The target is the flagellar FliJ protein from Haliea.

Target sequence: MSAVDKLDKVVTVARADQAGAARNLQEQQAHHSRNNDQLNQLQRFADEYEQQLRDMSASGMAAAQLQDYRQFLSNLNDAIRLQLSTVAESTEKLQQQRDDWMQKSLQTSTLEDFVARRRIVAKDHAERLEQRAVDERFNAGFVPPGQEPPGTGT

Starting minibinder sequence: PSEERFAFFVPPAELLAEIAAEAAAAGEDELAEVYVGPIRSLLDIPERLGLEPIYRAVRRVLDEYERSQR

Co-folded model of the target and the binder:
């Protein structure tokens, strides 16, 4: 395997790692967004039903029925507390995935810049060698006036 | 007594079941049970009070969740 092939292989691996980190980040972003949306929905339900409970209290609903509604709201608030913890955990994990993606992106960019510079140097060197070979062939083929190359030797 | 109470319990039960199903699909079975618990508690209230339409609606939500778990 040539040196150029080895360098291309290293860049290919780095790009694959970056793409994997990008997919992981996208999946964690979607997970976090869903958790947050569900929290918002639970909170809206709790707010709405607290208002309904106040209205039912003002209308003279029986105390036992009011207590049953309060128990449901207590259970709903317990679920909200747990969903808040879930959102906090997904927020921290999202930051970890962002950091990983940024590290992989920096590694890829660094390797791409290195390989690009190596290609420029190698191209310039190859062009100088080709120009020197052309010059040497021209000089080697020069025949002074009045001389002809020897025929085939026996 | 108002049947408007039927709408009071069912939409939050549906949301809790959705959250529980998603947690279970992600392998978070203990978390899923935390969200299902309030739904099971909701069955006790309408059962005790004889609120049959609420009981049936919440039971349906719970049955659908349990069926989705195998």
């Amino acid at each position: 395997m040539s040196a150029v092939d080895k360098l291309d292989k290293v860049v290919t691996v780095a790009r694959a790692d970056q793409a994997g980190a990008a997919r992981n980040l996208q999946e964690q972003q979607a997970h976090h967004s869903r958790n947050n949306d569900q929290l918002n929905q639970l909170q809206r339900f709790a707010d709405e039903y607290e208002q309904q409970l106040r209205d039912m209290s003002a209308s003279g609903m029986a105390a036992a029925q009011l207590q049953d509604y309060r128990q449901f709201l207590s259970n709903l608030n317990d679920a909200i507390r747990l969903q808040l913890s879930t959102v906090a955990e997904s927020t921290e994990k999202l930051q970890q995935q962002r950091d990983d993606w940024m590290q992989k992106s920096l590694q890829t960019s660094t390797l791409e810049d290195f390989v690009a510079r190596r290609r420029i140097v190698a191209k310039d060197h190859a062009e100088r060698l080709e120009q020197r070979a052309v010059d040497e062939r021209f000089n080697a083929g020069f025949v002074p006036p009045g001389q002809e190359p020897p025929g085939t030797g026996t | 007594p108002s049947e408007e109470r039927f709408a009071f319990f069912v939409p939050p039960a549906e949301l809790l079941a959705e959250i529980a199903a998603e947690a279970a699909a992600a392998g978070e079975d203990e978390l899923a049970e935390v969200y299902v618990g309030p739904i099971r508690s909701l069955l006790d209230i309408p059962e005790r009070l004889g609120l049959e339409p609420i009981y049936r609606a919440v039971r349906r939500v719970l049955d659908e969740y349990e069926r989705s778990q195998r």

All structures and binding effects here are computed, and only experiments could confirm them.

Trial 1 makes the binder substitution L16Q, and the predicted effect is strongly negative. L16, in the binder's first helix, rests against target L42, whereas the glutamine variant cannot be placed reliably on the target. A polar amide probably suits this hydrophobic spot poorly. The starting design remains the parent sequence.

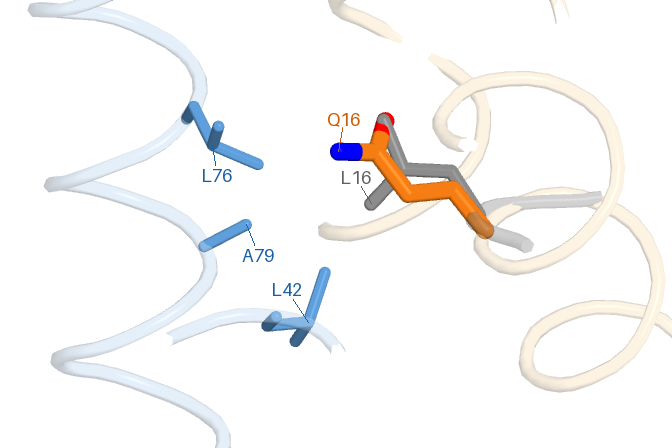
L16Q overlaid on the parent pose, with the old side chain gray, the new one orange and target L42, L76 and A79 blue. The close-ups each come from a single predicted structure, whose polar contacts are dashed; the description keeps to bonds found in a majority of the models.

In trial 2, Y35S is predicted to be very damaging. From the second helix, the tyrosine contacts target A79 and Q83 and hydrogen bonds to both the side chain and backbone of Q83. With serine, no dependable binding mode emerges, plausibly because it is too short to fill that space. Y35 stays.

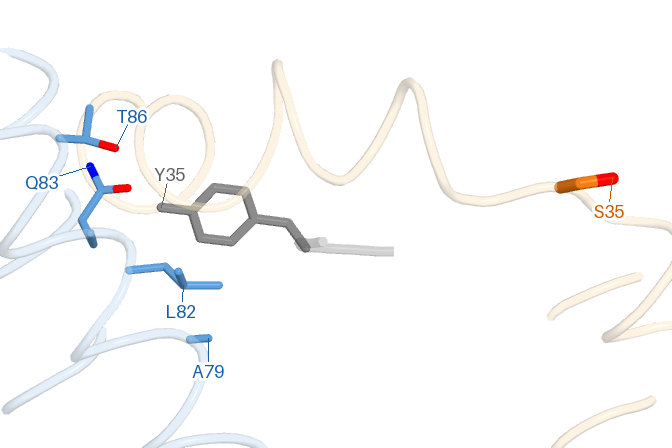
Y35S overlaid on the parent pose, with target A79, L82, Q83 and T86.

Trial 3, E28R, is expected to help greatly. The loop glutamate has no lasting partner, but arginine forms a salt bridge with target E89. Complementing that negative charge appears to outweigh the loss of packing between binder L16 and target L42 and between binder Y35 and target Q83. R28 enters the parent sequence.

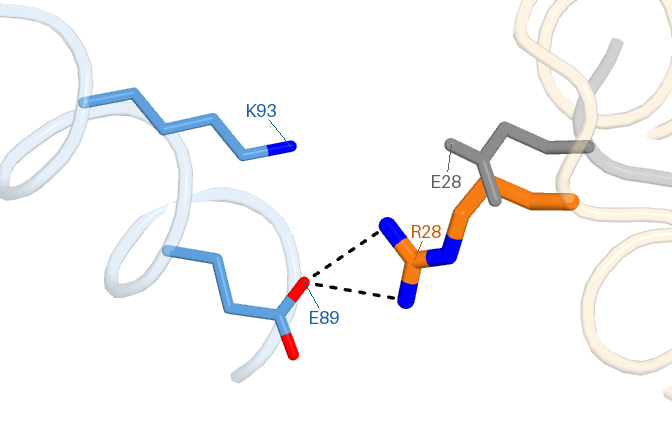
E28R with target E89 and K93.

Trial 4 tests F9Y in the first helix, with a negative predicted effect. Phenylalanine lies against target Y49 and F72, while tyrosine meets target Y69 and F72, and binder R5 loses a backbone hydrogen bond with target Y69. Accommodating the added hydroxyl may disturb this aromatic cluster, and F9 is retained.

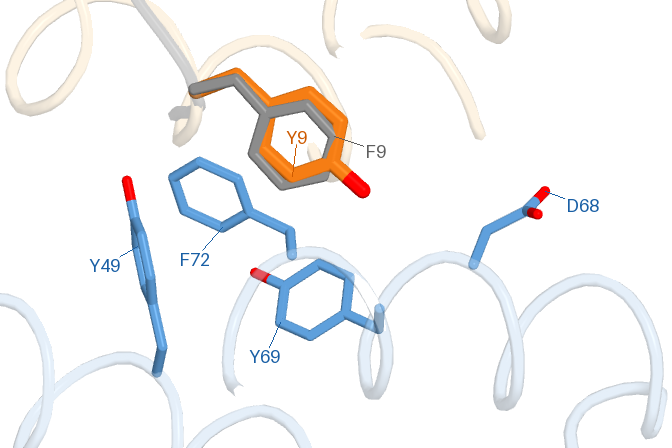
F9Y with target Y49, Y69 and F72.

R28N, in trial 5, is expected to hurt. The short, neutral asparagine gives up the salt bridge to target E89 and finds no stable replacement. This supports charge pairing as the reason for arginine's advantage, and the parent sequence keeps R28.

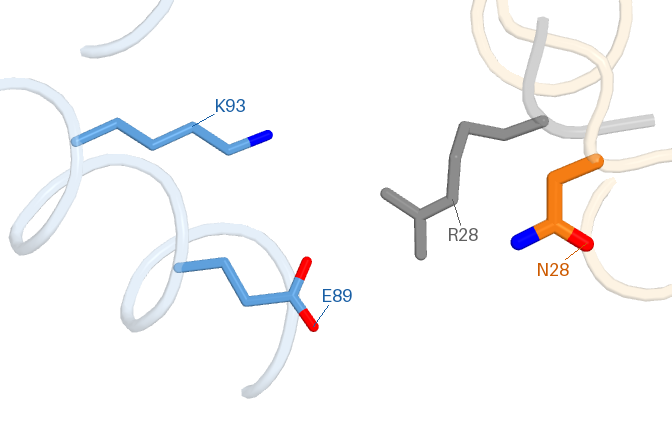
R28N with target E89 and K93.

Trial 6 introduces L42P, which is predicted to be highly damaging. Binder L42 sits against target F72, a ring that proline only grazes. Proline also lacks the backbone NH used in helical hydrogen bonding, so it may distort the second helix. The substitution is dropped.

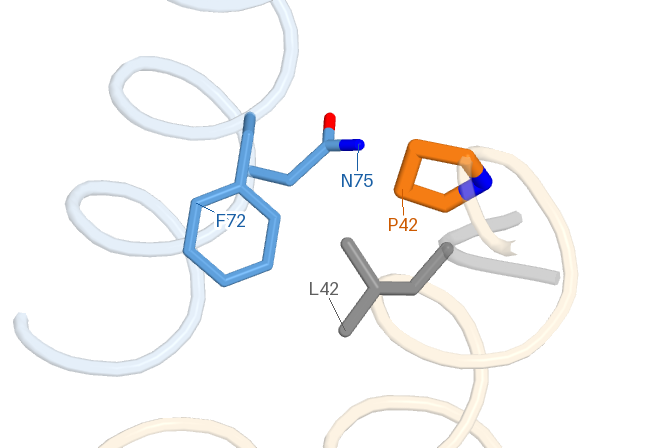
L42P with target F72 and N75.

In trial 7, E22Q is predicted to be advantageous. This first-helix position loses its packing and salt bridge with target R34 but keeps a hydrogen bond to target Q38. Binder E18 trades its own salt bridge with target R34 for a hydrogen bond to Q38, and binder L16 gains contact with target F72. The benefit may come from these surrounding adjustments. Q22 joins the parent sequence.

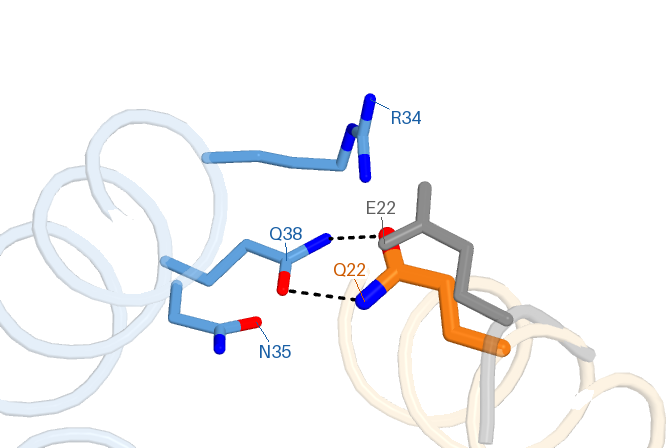
E22Q with target R34, N35 and Q38.

Trial 8, Y35F, is predicted to be tolerated, with no clear change. Removing the hydroxyl eliminates the hydrogen bonds to target Q83, but the ring still covers target A79 and now meets L82. Taken with Y35S, this suggests that the ring matters more than the hydroxyl. The parent sequence keeps tyrosine.

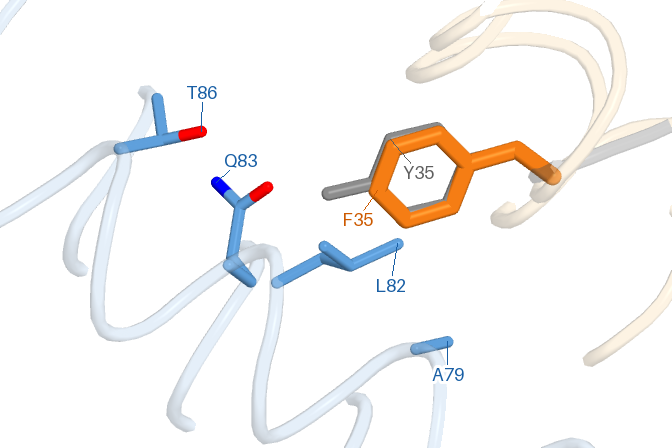
Y35F with target A79, L82 and Q83.

For I45V in trial 9, the predicted effect is neutral. Either side chain reaches from the second helix to target D68, so isoleucine's extra carbon seems to add little. I45 remains.

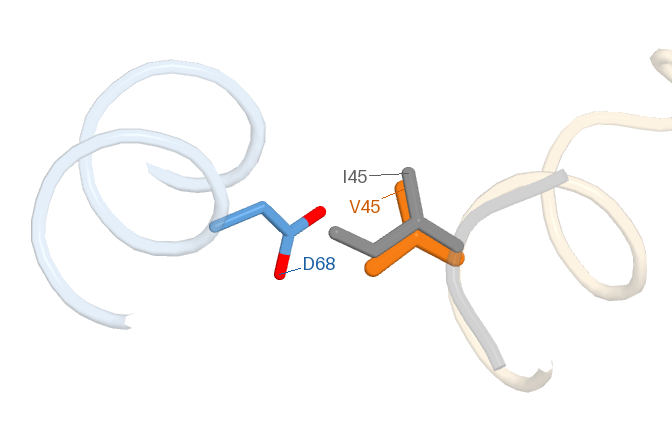
I45V with target D68.

Trial 10 makes L15N, which is expected to hurt. Leucine in the first helix nestles among target Q38, Q41, L42 and F45. Asparagine hydrogen bonds to target Q41 and the Q38 backbone but no longer touches F45. The binder shifts, and its F8 loses contact with target Y49 while gaining F45. The new polar bonds apparently cannot make up for leucine's hydrophobic fit, and L15 stays.

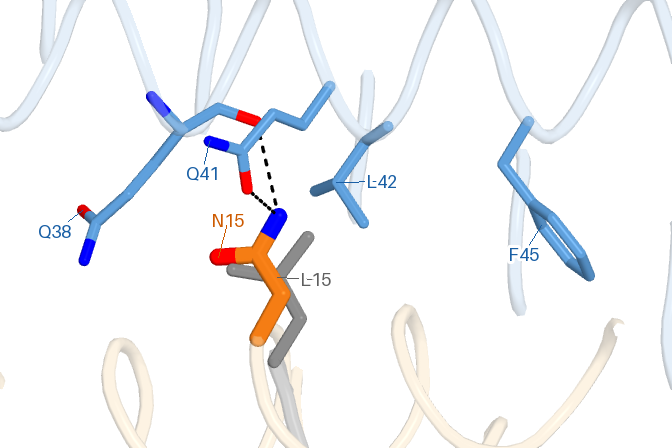
L15N with target Q38, Q41, L42 and F45.

In trial 11, the predicted effect of L42M is negative. Methionine preserves the contact with target F72, but binder L16 loses that ring and binder F9 loses target Y69. Branched leucine may support the neighboring packing better than a flexible chain does, and it is retained.

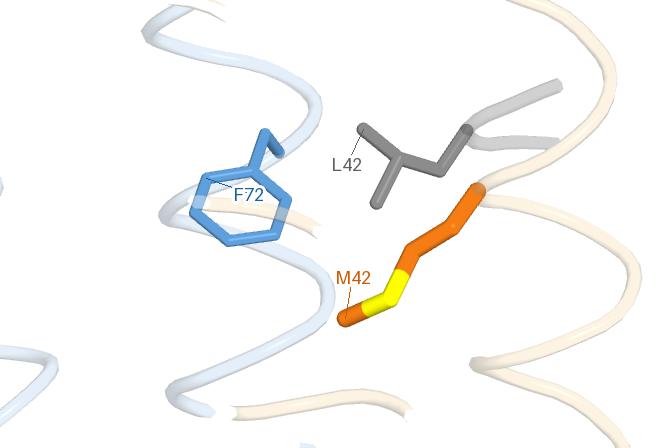
L42M with target F72.

Q22I, in trial 12, is predicted to be damaging. Isoleucine leans on target R34 but cannot hydrogen bond through its side chain to target Q38. Both glutamine and glutamate make that bond, so its loss is a likely cause. The parent sequence is unchanged.

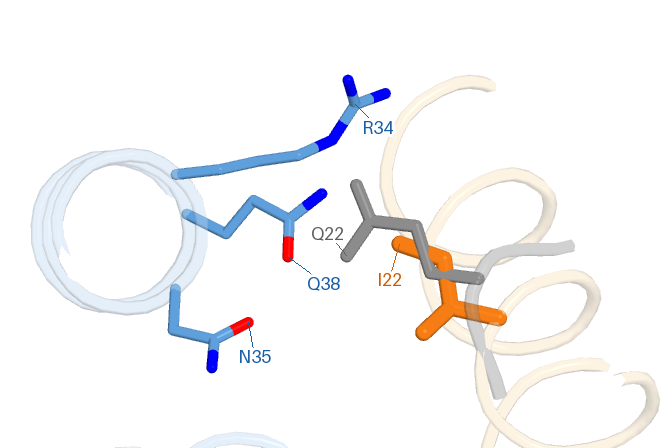
Q22I with target R34, N35 and Q38.

Trial 13 tests I19M, which is expected to hurt substantially. Like isoleucine, methionine at this first-helix position touches target Q38 and L42, and it also extends to Q83. Binder S41 gains a hydrogen bond to target N75, but those from binder E18 to target Q38 and from binder Y35 to the target Q83 backbone vanish, as does binder L16's contact with target F72. The longer chain may crowd its neighbors, and I19 stays.

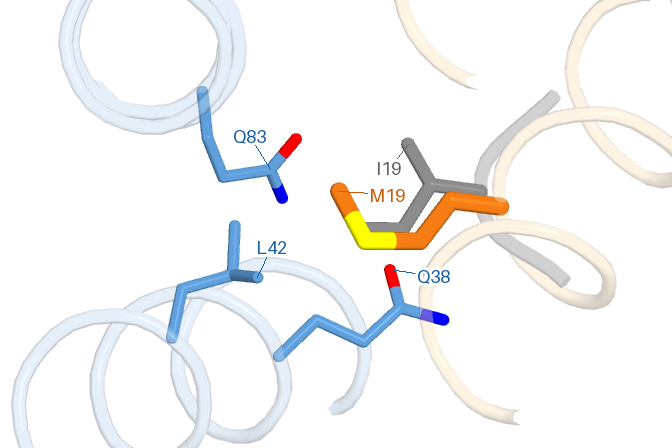
I19M with target Q38, L42 and Q83.

For F6R in trial 14, the predicted effect is positive. Phenylalanine in the first helix contacts target Y69, whereas arginine has no consistent target partner. Binder L16 gains target L42 and L76, and binder P38 gains target F72. Meanwhile binder F9 loses its packing with target Y69 and F72, and binder R5 loses target M56. Arginine's own contacts do not explain the gain, which may reflect better seating of the central interface. R6 is carried into the parent sequence.

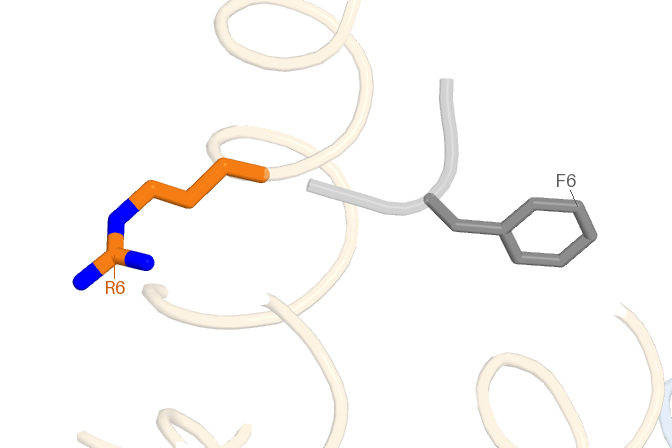
F6R with the old binder overlaid on the new pose and no target residue near enough to draw.

Trial 15, L15F, has a strongly negative predicted effect. The ring meets target Q38, Q41, L42 and F45 just as leucine does, but binder P11 separates from target F45, and binder L16 from target L42 and L76. Its bulk probably props the helices apart. With L15N, this points to a need for both moderate size and hydrophobicity, and leucine is kept.

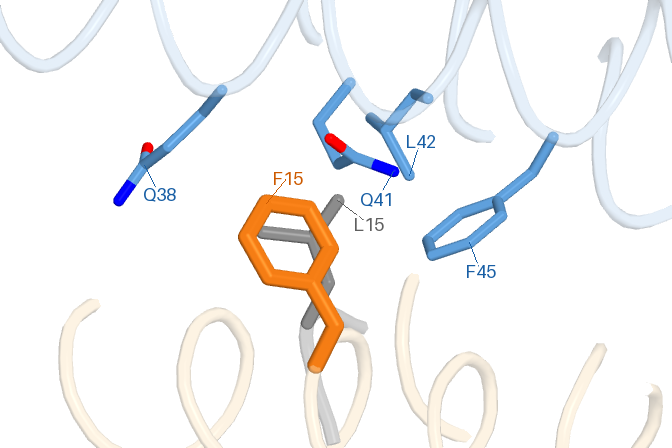
L15F with target Q38, Q41, L42 and F45.

In trial 16, F9S is predicted to be tolerated, without a net gain. In the current parent sequence F9 only brushes target Y49 and Y69, so there may be little packing to lose. Serine hydrogen bonds to target Y49, while binder F8 loses its backbone bond to that residue. These and other exchanges appear to cancel, and F9 remains.

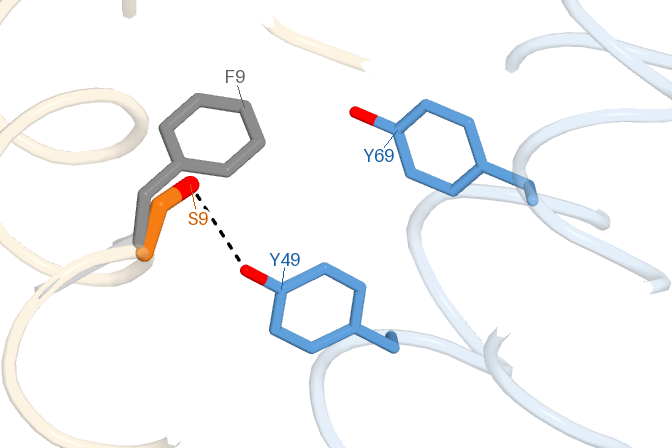
F9S with target Y49 and Y69.

S41T, in trial 17, is expected neither to help nor to hurt. Both hydroxyl side chains hydrogen bond from the second helix to target N75, and threonine's added contact with target Q71 brings no evident benefit. Serine stays.

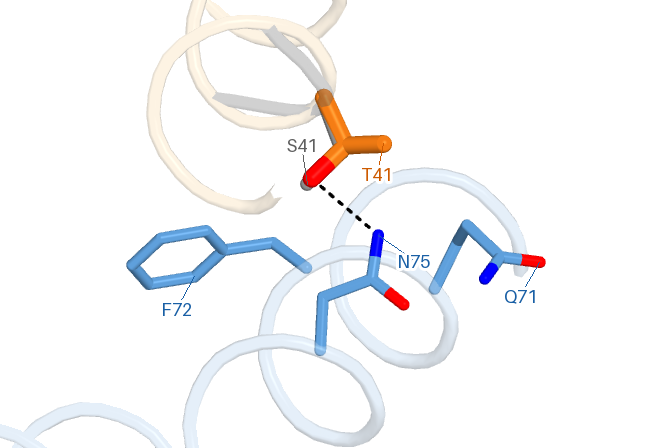
S41T with target Q71, F72 and N75.

Trial 18 makes Q22E, and the predicted effect is neutral. Glutamate keeps the hydrogen bond to target Q38 and restores the salt bridge with target R34, while binder E18 loses its bond to Q38. Glutamine's earlier advantage thus seems to depend on context, since the parent sequence now carries R6. Q22 is retained.

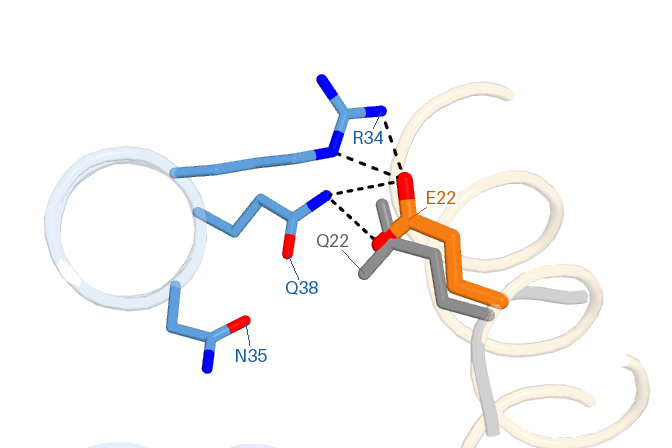
Q22E with target R34, N35 and Q38.

The best design combines F6R, E22Q and E28R. It is predicted to be far better than the start, and its interface is modelled with confidence.

Final sequence: PSEERRAFFVPPAELLAEIAAQAAAAGRDELAEVYVGPIRSLLDIPERLGLEPIYRAVRRVLDEYERSQR

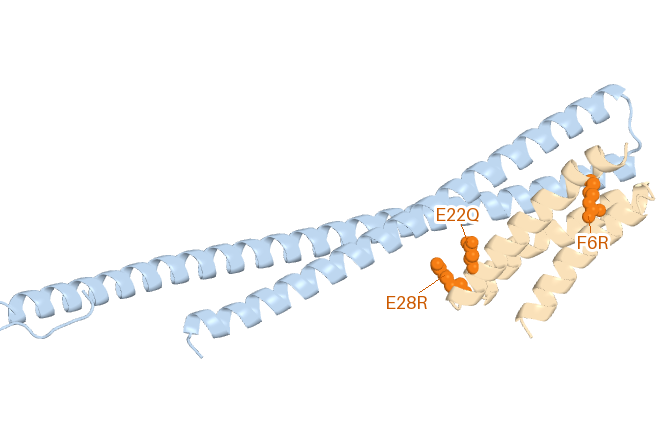
The final complex, with the target pale blue, the binder pale orange and the side chains that differ from the start as orange spheres.

For this target, the predictions favor a closely fitted hydrophobic face across two binder helices. Binder L15, L16 and I19 cover the region around target L42, F45 and L76, and binder L42 meets target Y49 and F72. Binder position 35 favors an aromatic ring, tyrosine or phenylalanine, against target A79 and L82. Around this core, the favored binder residues are arginine at 28 opposite target E89, glutamine or glutamate at 22 to hydrogen bond with target Q38, and arginine over phenylalanine at 6.

Binder positions 41 and 45 accept conservative substitutions, and position 9 accepts serine in the R6 background, although tyrosine there is unfavorable in an earlier parent sequence. The predictions argue against polar side chains at binder positions 15 and 16, extra bulk at 15, a small residue at 35, methionine at 19 or 42, and proline at 42.